Antibody edits against a bacterial VapC family toxin

Target, a type II toxin-antitoxin system VapC family toxin: MKPVVVVDASVAIKWFVSESPDDGDTEEALDLLRAYRDDRLEFYQPPIWRAEVLAVLSRIVPDKVEQHTWKLLAFDYNEASGSALYLRAVQLSIQLGHHLFDTIYHASALSHPSATLITADEKFRIKAESLGRVLSLKRWREIYS

Starting antibody Fv: VH: QVQLQESGAELVRPGASVKLSCKASGYTFTVFWMNWVKQRPGQGLEWIGNIDPLGGDTNYNQKFKDKATLTVDKSSNTAYIQLSSPTSEDSAVYYCTRDNGYLDYWGQGTTLTVSA VL: DIQLTQSPALMSASPGEKVTMTCSASSSVVAVYWYQQKPRSSPKPWIYLTKDLASGVPARFSGSGSGTSYSLTISSMEAEDAATYYCQQQFSLPFTFGGGTKLELK

Here is the predicted structure of the unmutated complex.
């Protein structure tokens, strides 16, 4: 069985928006996308993932967002769902004092028996670290070799 | 302080169903999957299965699928394992353990003895 | 199912000796976790994500490996390190443990 990961918008936007090689974790994010395309891992995503990614892309690259929409719609992944997902996301939001639109990704991972959230949001990762099942995009290649 | 308090030792006859408990405290019970692990005397660790306390979803090791039933009671922060039709092969220590991306807290273990 | 094979099953070391034990997976895993168990006690988390030490674990312990080959190393054996060490994976269901390496003080 291949590993299951949850990716948040902080990771996914790096697939569509070019950054300088000196900025952020673009190579780590592209390698993660490649691993998915090579069938070396699976994505497990909350229902709002596409909408959140497209909301960001609509703002920062409006001239390209239509083509990115088609690419994102083409992703085949398992979707986290059900009342337990939302109840856990609310629990995490209250416990961490953090925004529900971020905690739903962590809740997706925690609602799965073996999934890990990969995030580029270091402030959120630090808050969530003690609850486990969360990993920095900077470390993912080191751990998922 | 996180604690997993397991029920006391059990002595049962073959075929008499038994239910072991694991009471959690010191954390939000519904955030973490609970796992159950078997260890026969002088033997290694064997994963039985896990349960998500929030929704009750379970995964079982196929070896235990017809032997073990995992449940939770959210109101008392307690996880349970029920063993059907016990035999001498089921004599072991049973641990509950919390999943924080790894098995970070373990109960003290419940010794089950199945005797003729 | 991913089988984890630990080697050796039993070993002895004198105080100050370097100790290395291995965990081999039947197919690639992302990482392994290590647990220390002493007699009449529950297992304790020891190393997570292959190389990260759990809270309270002495710095003489280290973990390494990738793919199918992993190891736990003690740079200098101490009496308190005598225990059984289990490797474990939980990236693929069912979760599996290795058979254990029993480390005795010589």
């Amino acid at each position: 069985m291949k590993p299951v990961v949850v990716v948040d918008a902080s990771v996914a936007i790096k697939w569509f928006v070019s950054e300088s090689p000196d900025d952020g974790d673009t190579e780590e994010a592209l390698d993660l996308l490649r691993a998915y395309r090579d069938d070396r891992l699976e994505f497990y995503q909350p229902p709002i993932w596409r909408a959140e990614v497209l909301a960001v892309l609509s703002r920062i690259v409006p001239d390209k967002v239509e083509q990115h929409t088609w690419k994102l719609l083409a992703f085949d992944y398992n979707e986290a769902s059900g009342s337990a997902l939302y109840l856990r996301a609310v629990q995490l939001s209250i416990q961490l004092g953090h925004h529900l639109f971020d905690t739903i990704y962590h809740a997706s991972a925690l609602s799965h028996p073996s999934a890990t959230l990969i995030t580029a949001d270091e402030k959120f990762r630090i808050k969530a670290e003690s609850l486990g099942r969360v990993l920095s995009l900077k470390r993912w290649r080191e751990i998922y070799s | 302080q996180v604690q997993l308090q397991e029920s006391g030792a059990e002595l049962v006859r073959p075929g008499a169903s038994v239910k072991l408990s694991c009471k959690a405290s010191g954390y939000t019970f519904t955030v973490f999957w609970m796992n159950w692990v078997k260890q026969r005397p002088g033997q290694g660790l064997e994963w039985i299965g896990n349960i998500d306390p929030l929704g009750g979803d379970t995964n079982y090791n196929q070896k235990f699928k017809d032997k073990a039933t995992l449940t939770v009671d959210k109101s008392s922060n307690t996880a349970y394992i029920q063993l059907s039709s016990p035999t001498s092969e089921d004599s072991a220590v049973y641990y509950c353990t919390r999943d924080n991306g790894y098995l970070d807290y373990w109960g003290q273990g419940t010794t089950l003895t199945v005797s003729a | 199912d991913i089988q984890l094979t630990q080697s050796p099953a039993l070993m002895s070391a004198s105080p100050g000796e370097k100790v290395t034990m291995t965990c081999s997976a039947s197919s690639s895993v992302v990482a392994v976790y290590w647990y220390q168990q002493k007699p009449r006690s529950s297992p304790k988390p020891w190393i997570y994500l292959t190389k990260d030490l759990a809270s309270g674990v002495p710095a003489r312990f280290s973990g390494s490996g990738s793919g199918t080959s992993y190891s736990l190393t003690i740079s200098s054996m101490e009496a308190e390190d005598a225990a059984t060490y289990y490797c474990q994976q939980q990236f693929s269901l069912p979760f599996t443990f290795g058979g254990g390496t029993k480390l005795e003080l010589k």

Binder residues carry the prefix HC (heavy chain) or LC (light chain), and unprefixed residues belong to the target. Numbering runs sequentially along each chain and follows no antibody scheme. All structures and binding outcomes here are computed estimates, and none has been measured.

The site spans several helices and loops. The HC meets the helix bearing Ala84, Leu87, Arg88 and Gln91, the stretch from Leu110 to Pro113, and the segment from Ser130 to Arg133. The LC reaches Pro3, Pro113, Ser114 and the C-terminal region from Arg139 to Tyr144. Each mutant is made from and compared with the reference, the best design up to that point, which is initially the starting antibody.

1. Q: What happens with HC Thr30Ser and HC Val31Ser together in CDR-H1? A: The mutant is expected to be a weaker binder, and neither edit is kept. HC Ser30 preserves the threonine's hydrogen bonds to Arg88 and Gln91. HC Val31 lightly brushes Arg88, Gln91, Leu92, Gln95 and Leu110, whereas serine hydrogen-bonds to Gln91. Losing nonpolar bulk may outweigh that new bond, though the edits cannot be judged separately.

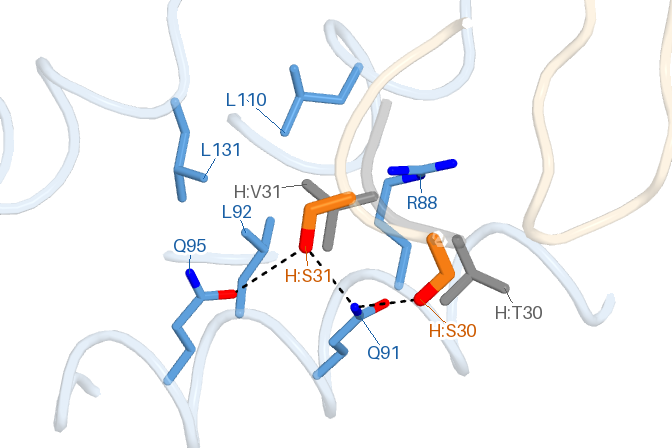
HC Thr30Ser and HC Val31Ser near Arg88, Gln91 and Leu92, with old side chains in gray, new ones in orange and target residues in blue. In every panel, a dashed line is a polar contact in that particular model; the text counts only contacts that most of the models share.

2. Q: How does LC Phe91Lys in CDR-L3 fare? A: A much weaker binder is expected, so the reference stands. The phenylalanine only grazes Pro3, Ser114 and Tyr144, yet with lysine the complex cannot be modelled reliably. Such light contacts do not explain the drop. Perhaps the ring supports the loop's shape in a way a flexible, charged side chain cannot.

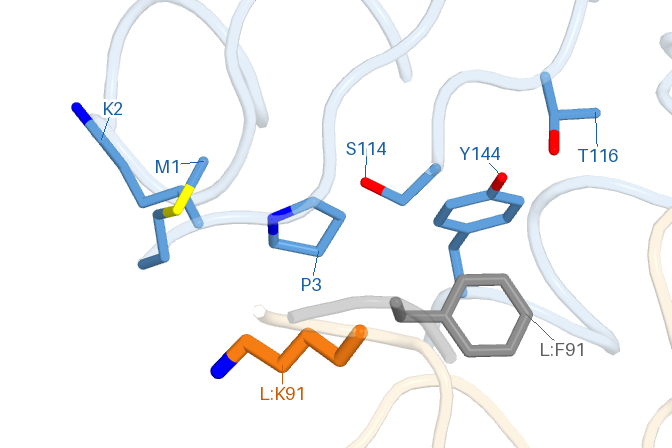
LC Phe91Lys with Pro3, Ser114 and Tyr144.

3. Q: What does adding a hydroxyl through LC Phe95Tyr in CDR-L3 do? A: Predicted binding is about the same, and the edit is set aside. Phenylalanine rests against Ser114, while tyrosine hydrogen-bonds to the backbone of Pro113. Meanwhile HC Trp33 loses its packing against His112 and Pro113, so the gain and losses plausibly cancel.

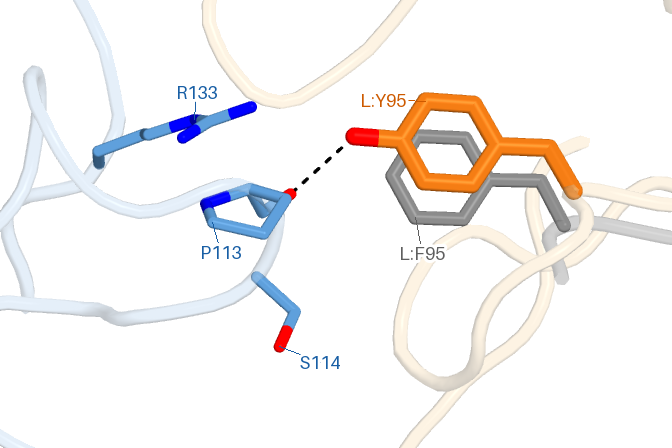
LC Phe95Tyr beside Pro113 and Ser114.

4. Q: What comes of exchanging aromatics with HC Trp33Tyr in CDR-H1? A: This mutant is expected to be a much weaker binder, and tryptophan stays. Its indole hydrogen-bonds to the Leu110 backbone and lies against Ser111, His112 and Pro113. Tyrosine still meets His112 and Pro113 but bonds to the Ser111 backbone instead. The site appears to suit the broader ring and the placement of its NH.

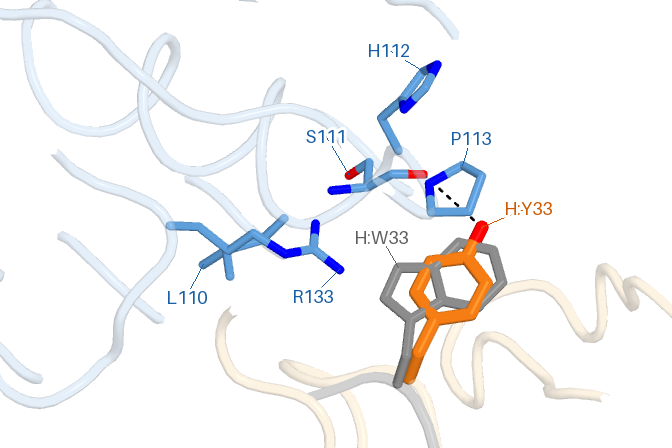
HC Trp33Tyr with Leu110, Ser111, His112 and Pro113.

5. Q: What is the effect of LC Ser92Glu in CDR-L3? A: Binding is expected to be essentially unchanged, and the reference remains. Serine skims Met1, and the longer glutamate settles against it. The carboxylate gains no salt bridge, which may be why the extra reach brings no benefit.

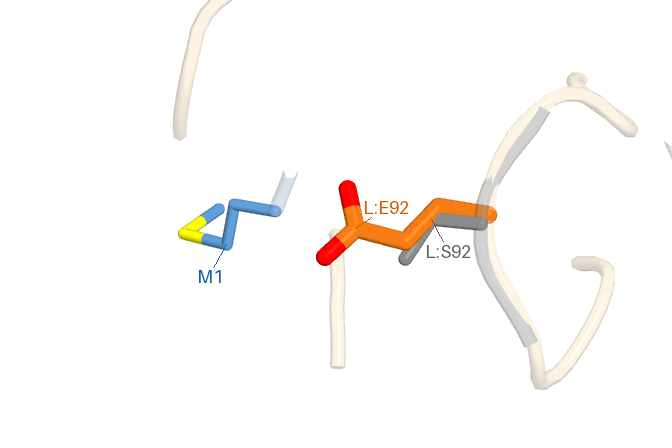
LC Ser92Glu next to Met1.

6. Q: Where does HC Phe32Asn in CDR-H1 lead? A: The mutant is expected to be a stronger binder and becomes the reference. Phenylalanine leans on Leu131, whereas asparagine hydrogen-bonds to that residue's backbone, and HC Thr28 gains a hydrogen bond to Gln95. Backbone carbonyls at the end of a helix often lack partners, so a small amide may serve better here than a ring.

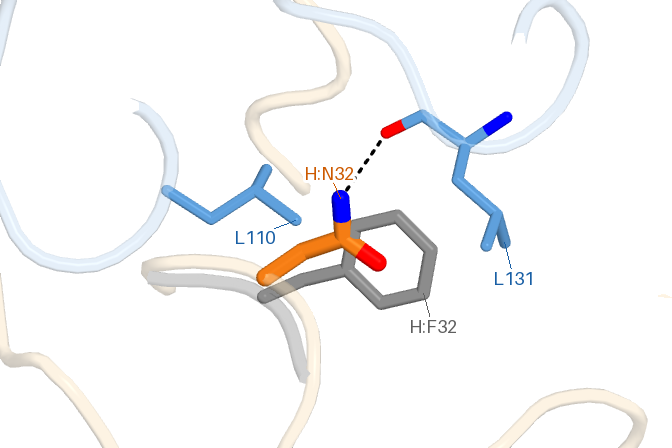
HC Phe32Asn near Leu110 and Leu131.

7. Q: How do HC Leu54Glu in CDR-H2 and LC Ser92Asn in CDR-L3 perform together? A: The pair is expected to give a much weaker binder and is dropped. In the reference, HC Leu54 nestles against Ala84, Leu87 and Arg88, while LC Ser92 hardly reaches Met1. The mutant yields no trustworthy bound arrangement. Placing a charge on that largely nonpolar helix patch is the likelier cause, even with Arg88 nearby, but neither edit is tested alone.

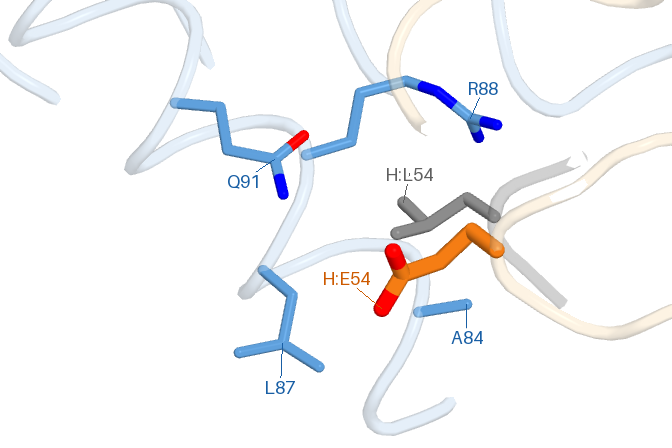
HC Leu54Glu with Ala84, Leu87 and Arg88.

8. Q: What about LC Phe95Glu in CDR-L3? A: Expect a much weaker binder, which leaves the reference in place. Phenylalanine now sits only loosely by Pro113 and Ser114, and glutamate makes no consistent contact with the target. That small loss hardly accounts for the result. Since tyrosine is tolerated, an aromatic ring may help hold the neighbouring binder loops together.

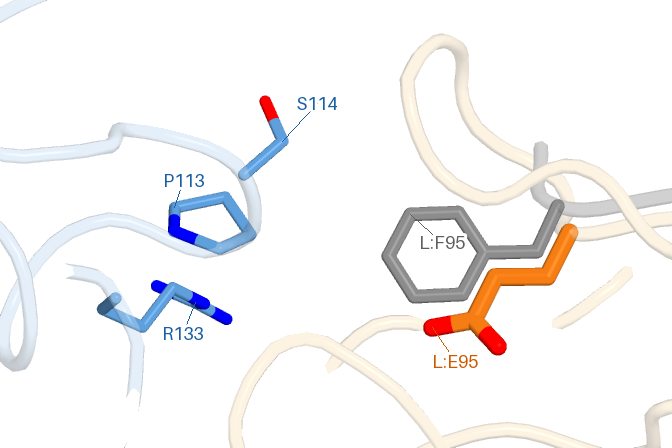
LC Phe95Glu near Pro113, Ser114 and Arg133.

9. Q: What follows from HC Gly55Ser in CDR-H2? A: A stronger binder is expected, and the edit enters the reference. Glycine has no lasting target contact, and serine merely brushes Ala84. Elsewhere, HC Trp33 gains a hydrogen bond to the His112 backbone, LC Ser92 gains one to the Met1 backbone, and LC Phe95 closes against Ser114, although LC Lys51 loses its salt bridge with Glu142. The benefit seems indirect, perhaps from a less flexible loop that seats the antibody differently.

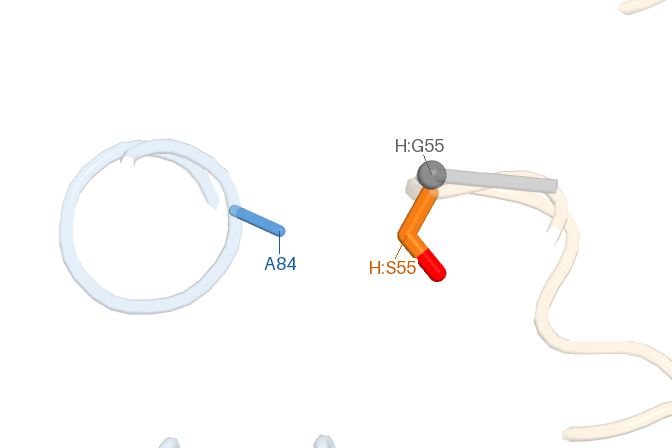
HC Gly55Ser beside Ala84.

10. Q: What results from combining HC Val31Ile in CDR-H1 with LC Ser92Phe in CDR-L3? A: This mutant is expected to be a stronger binder, and both edits carry forward. HC Ile31 keeps the valine's main-chain hydrogen bond to Arg88 and its contact with Leu131, while its packing shifts from Gln91 to Leu92. LC Phe92 trades the serine's bond to the Met1 backbone for a broad contact with Met1, Lys2 and Pro3. The LC Phe91 backbone gains a hydrogen bond to Ser114, and HC Asn59 leaves Pro113. Both edits plausibly improve nonpolar fit, but their shares are unknown.

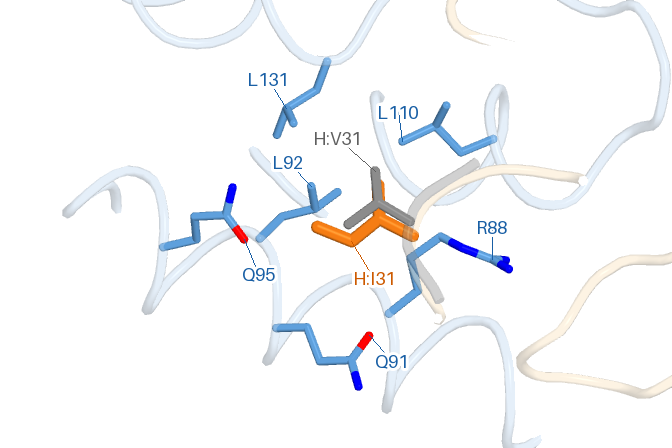
HC Val31Ile with Arg88, Gln91, Leu92 and Leu131.

11. Q: How does LC Val30Arg in CDR-L1 compare? A: It is expected to be a weaker binder, so valine is retained. Valine sits against Pro3 and Tyr144, and arginine adds Ile143. HC Asn59 also returns to Pro113, LC Phe91 meets Ile143, and the salt bridge from LC Lys51 to Glu142 reappears. These gains do not explain the outcome. One possibility is the cost of drawing a charge out of water into nonpolar surroundings.

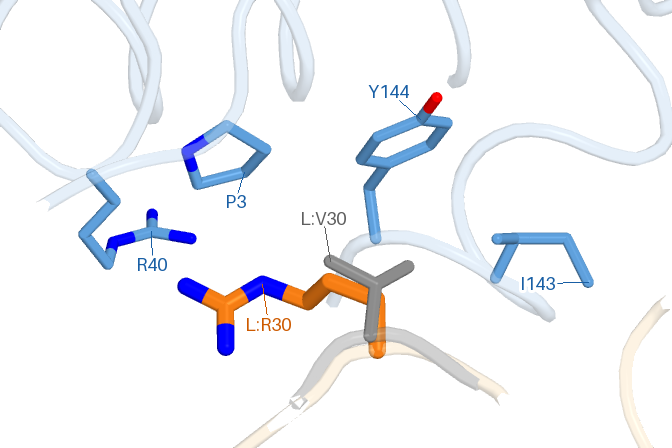
LC Val30Arg with Pro3, Ile143 and Tyr144.

12. Q: What does LC Leu49Tyr in CDR-L2 bring? A: The expectation is a binder of similar strength, and the edit is not adopted. Leucine contacts Ile143, tyrosine reaches Leu135 as well, and LC Val30 picks up Trp140. There seems to be room for a ring, but the wider contact earns no predicted advantage.

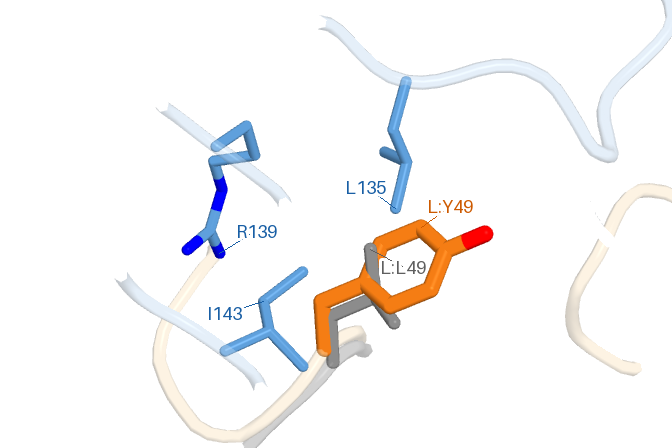
LC Leu49Tyr with Leu135, Arg139 and Ile143.

13. Q: What happens when CDR-H1 takes both HC Ile31Val and HC Trp33Val? A: A much weaker binder is the expected result, and both edits are discarded. HC Val33 scarcely reaches Leu110, giving up the tryptophan's hydrogen bonds to the Leu110 and His112 backbones and its packing from Ser111 to Pro113. HC Val31 keeps Leu131 but turns from Arg88 and Leu92 to Gln91. The bonds from HC Thr28 to Gln95 and HC Asn32 to Leu131 vanish, while some packing appears elsewhere. Given mutant 4, losing the indole is the main suspect, though this pair cannot prove it.

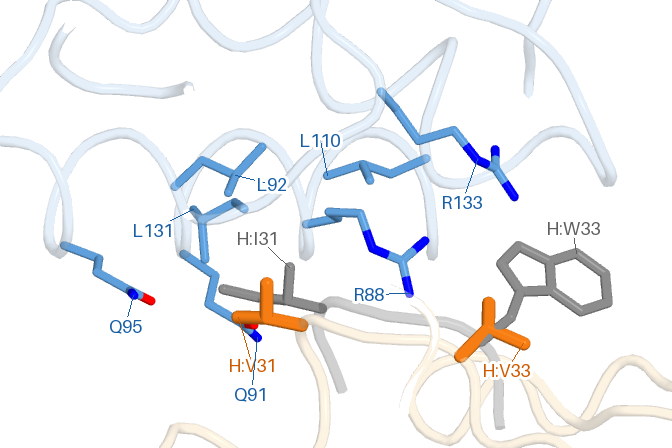
HC Ile31Val and HC Trp33Val with Arg88, Gln91, Leu92, Leu110 and Leu131.

14. Q: How does HC Asp52Gly in CDR-H2 turn out? A: The mutant is expected to be a much weaker binder, so aspartate remains. Its carboxylate forms a salt bridge with Arg88, while glycine holds no stable contact with the target. The charge pair looks important, although glycine might also loosen the loop.

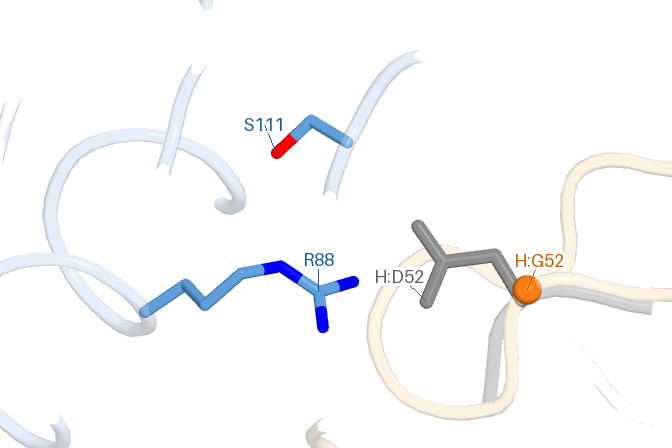
HC Asp52Gly near Arg88 and Ser111.

15. Q: And what of HC Asp52Ile at the same position? A: This too is expected to be a much weaker binder, and the reference holds. Isoleucine loses the Arg88 salt bridge and only grazes Ser111. Hydrogen bonds from HC Thr28 to Gln95, HC Thr30 to Arg88 and HC Asn32 to Leu131 also go, while LC Ile2 meets Met1 and LC Lys51 pairs with Glu142. With both a tiny and a bulky replacement faring poorly, the missing charge is the simplest explanation.

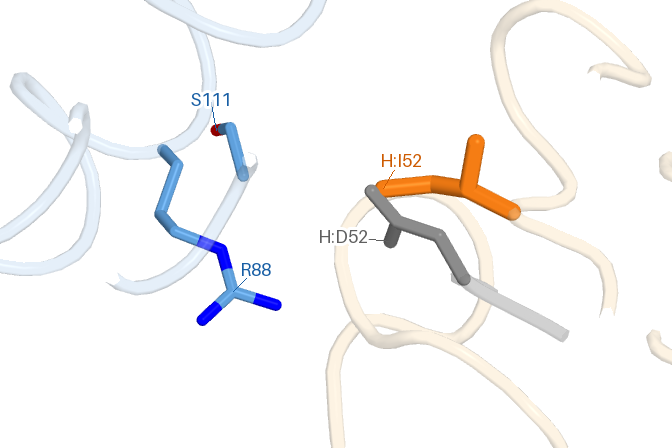
HC Asp52Ile near Arg88 and Ser111.

16. Q: What is the outcome of HC Ile31Ala in CDR-H1? A: A weaker binder is expected, and isoleucine is kept. It lies against Leu92 and Leu131 while its backbone hydrogen-bonds to Arg88. Alanine has only faint contacts with Arg88, Leu110 and Leu131. This suggests that the space between the leucines needs nonpolar bulk, in keeping with mutant 1.

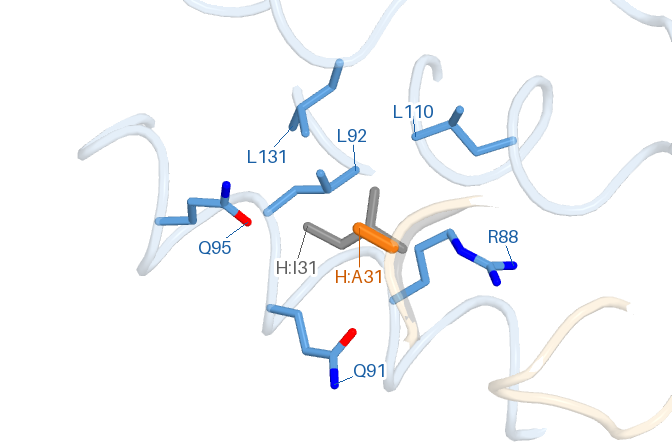
HC Ile31Ala with Arg88, Leu92, Leu110 and Leu131.

The best design overall is mutant 10, which carries HC Val31Ile, HC Phe32Asn, HC Gly55Ser and LC Ser92Phe. Its interface is modelled with confidence, and it is expected to be a much stronger binder than the starting antibody.

Final sequence: VH: QVQLQESGAELVRPGASVKLSCKASGYTFTINWMNWVKQRPGQGLEWIGNIDPLSGDTNYNQKFKDKATLTVDKSSNTAYIQLSSPTSEDSAVYYCTRDNGYLDYWGQGTTLTVSA VL: DIQLTQSPALMSASPGEKVTMTCSASSSVVAVYWYQQKPRSSPKPWIYLTKDLASGVPARFSGSGSGTSYSLTISSMEAEDAATYYCQQQFFLPFTFGGGTKLELK

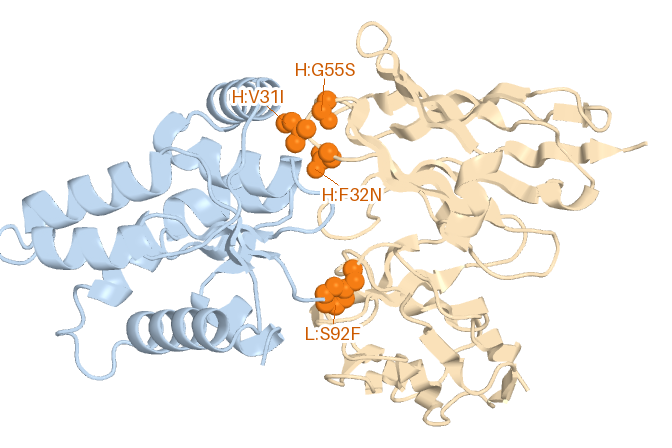
The whole final complex, with the target in pale blue, the binder in pale orange and side chains that differ from the start as orange spheres.

For this target, the predictions favor an interface built on HC Trp33 along Leu110 to Pro113 and HC Asp52 paired with Arg88. Around these, they favor a branched nonpolar residue at HC 31 against Leu92 and Leu131, an amide at HC 32 for the Leu131 backbone, and serine over glycine at HC 55. On the LC, they favor phenylalanine at 91, an aromatic at 95 and valine over arginine at 30. HC Leu54 on the helix and LC Phe92 across Met1 to Pro3 also appear suitable, though the evidence comes from paired edits. The salt bridges from HC Asp99 to Arg133 and LC Asp52 to Arg139 persist but are untested.

The predictions argue against replacing HC Trp33 or HC Asp52, shrinking HC 31 to alanine, or putting a charge at LC 30, LC 91, LC 95 and probably HC 54. They favor side chains that match the local chemistry, since extra contacts alone do not reliably improve predicted binding.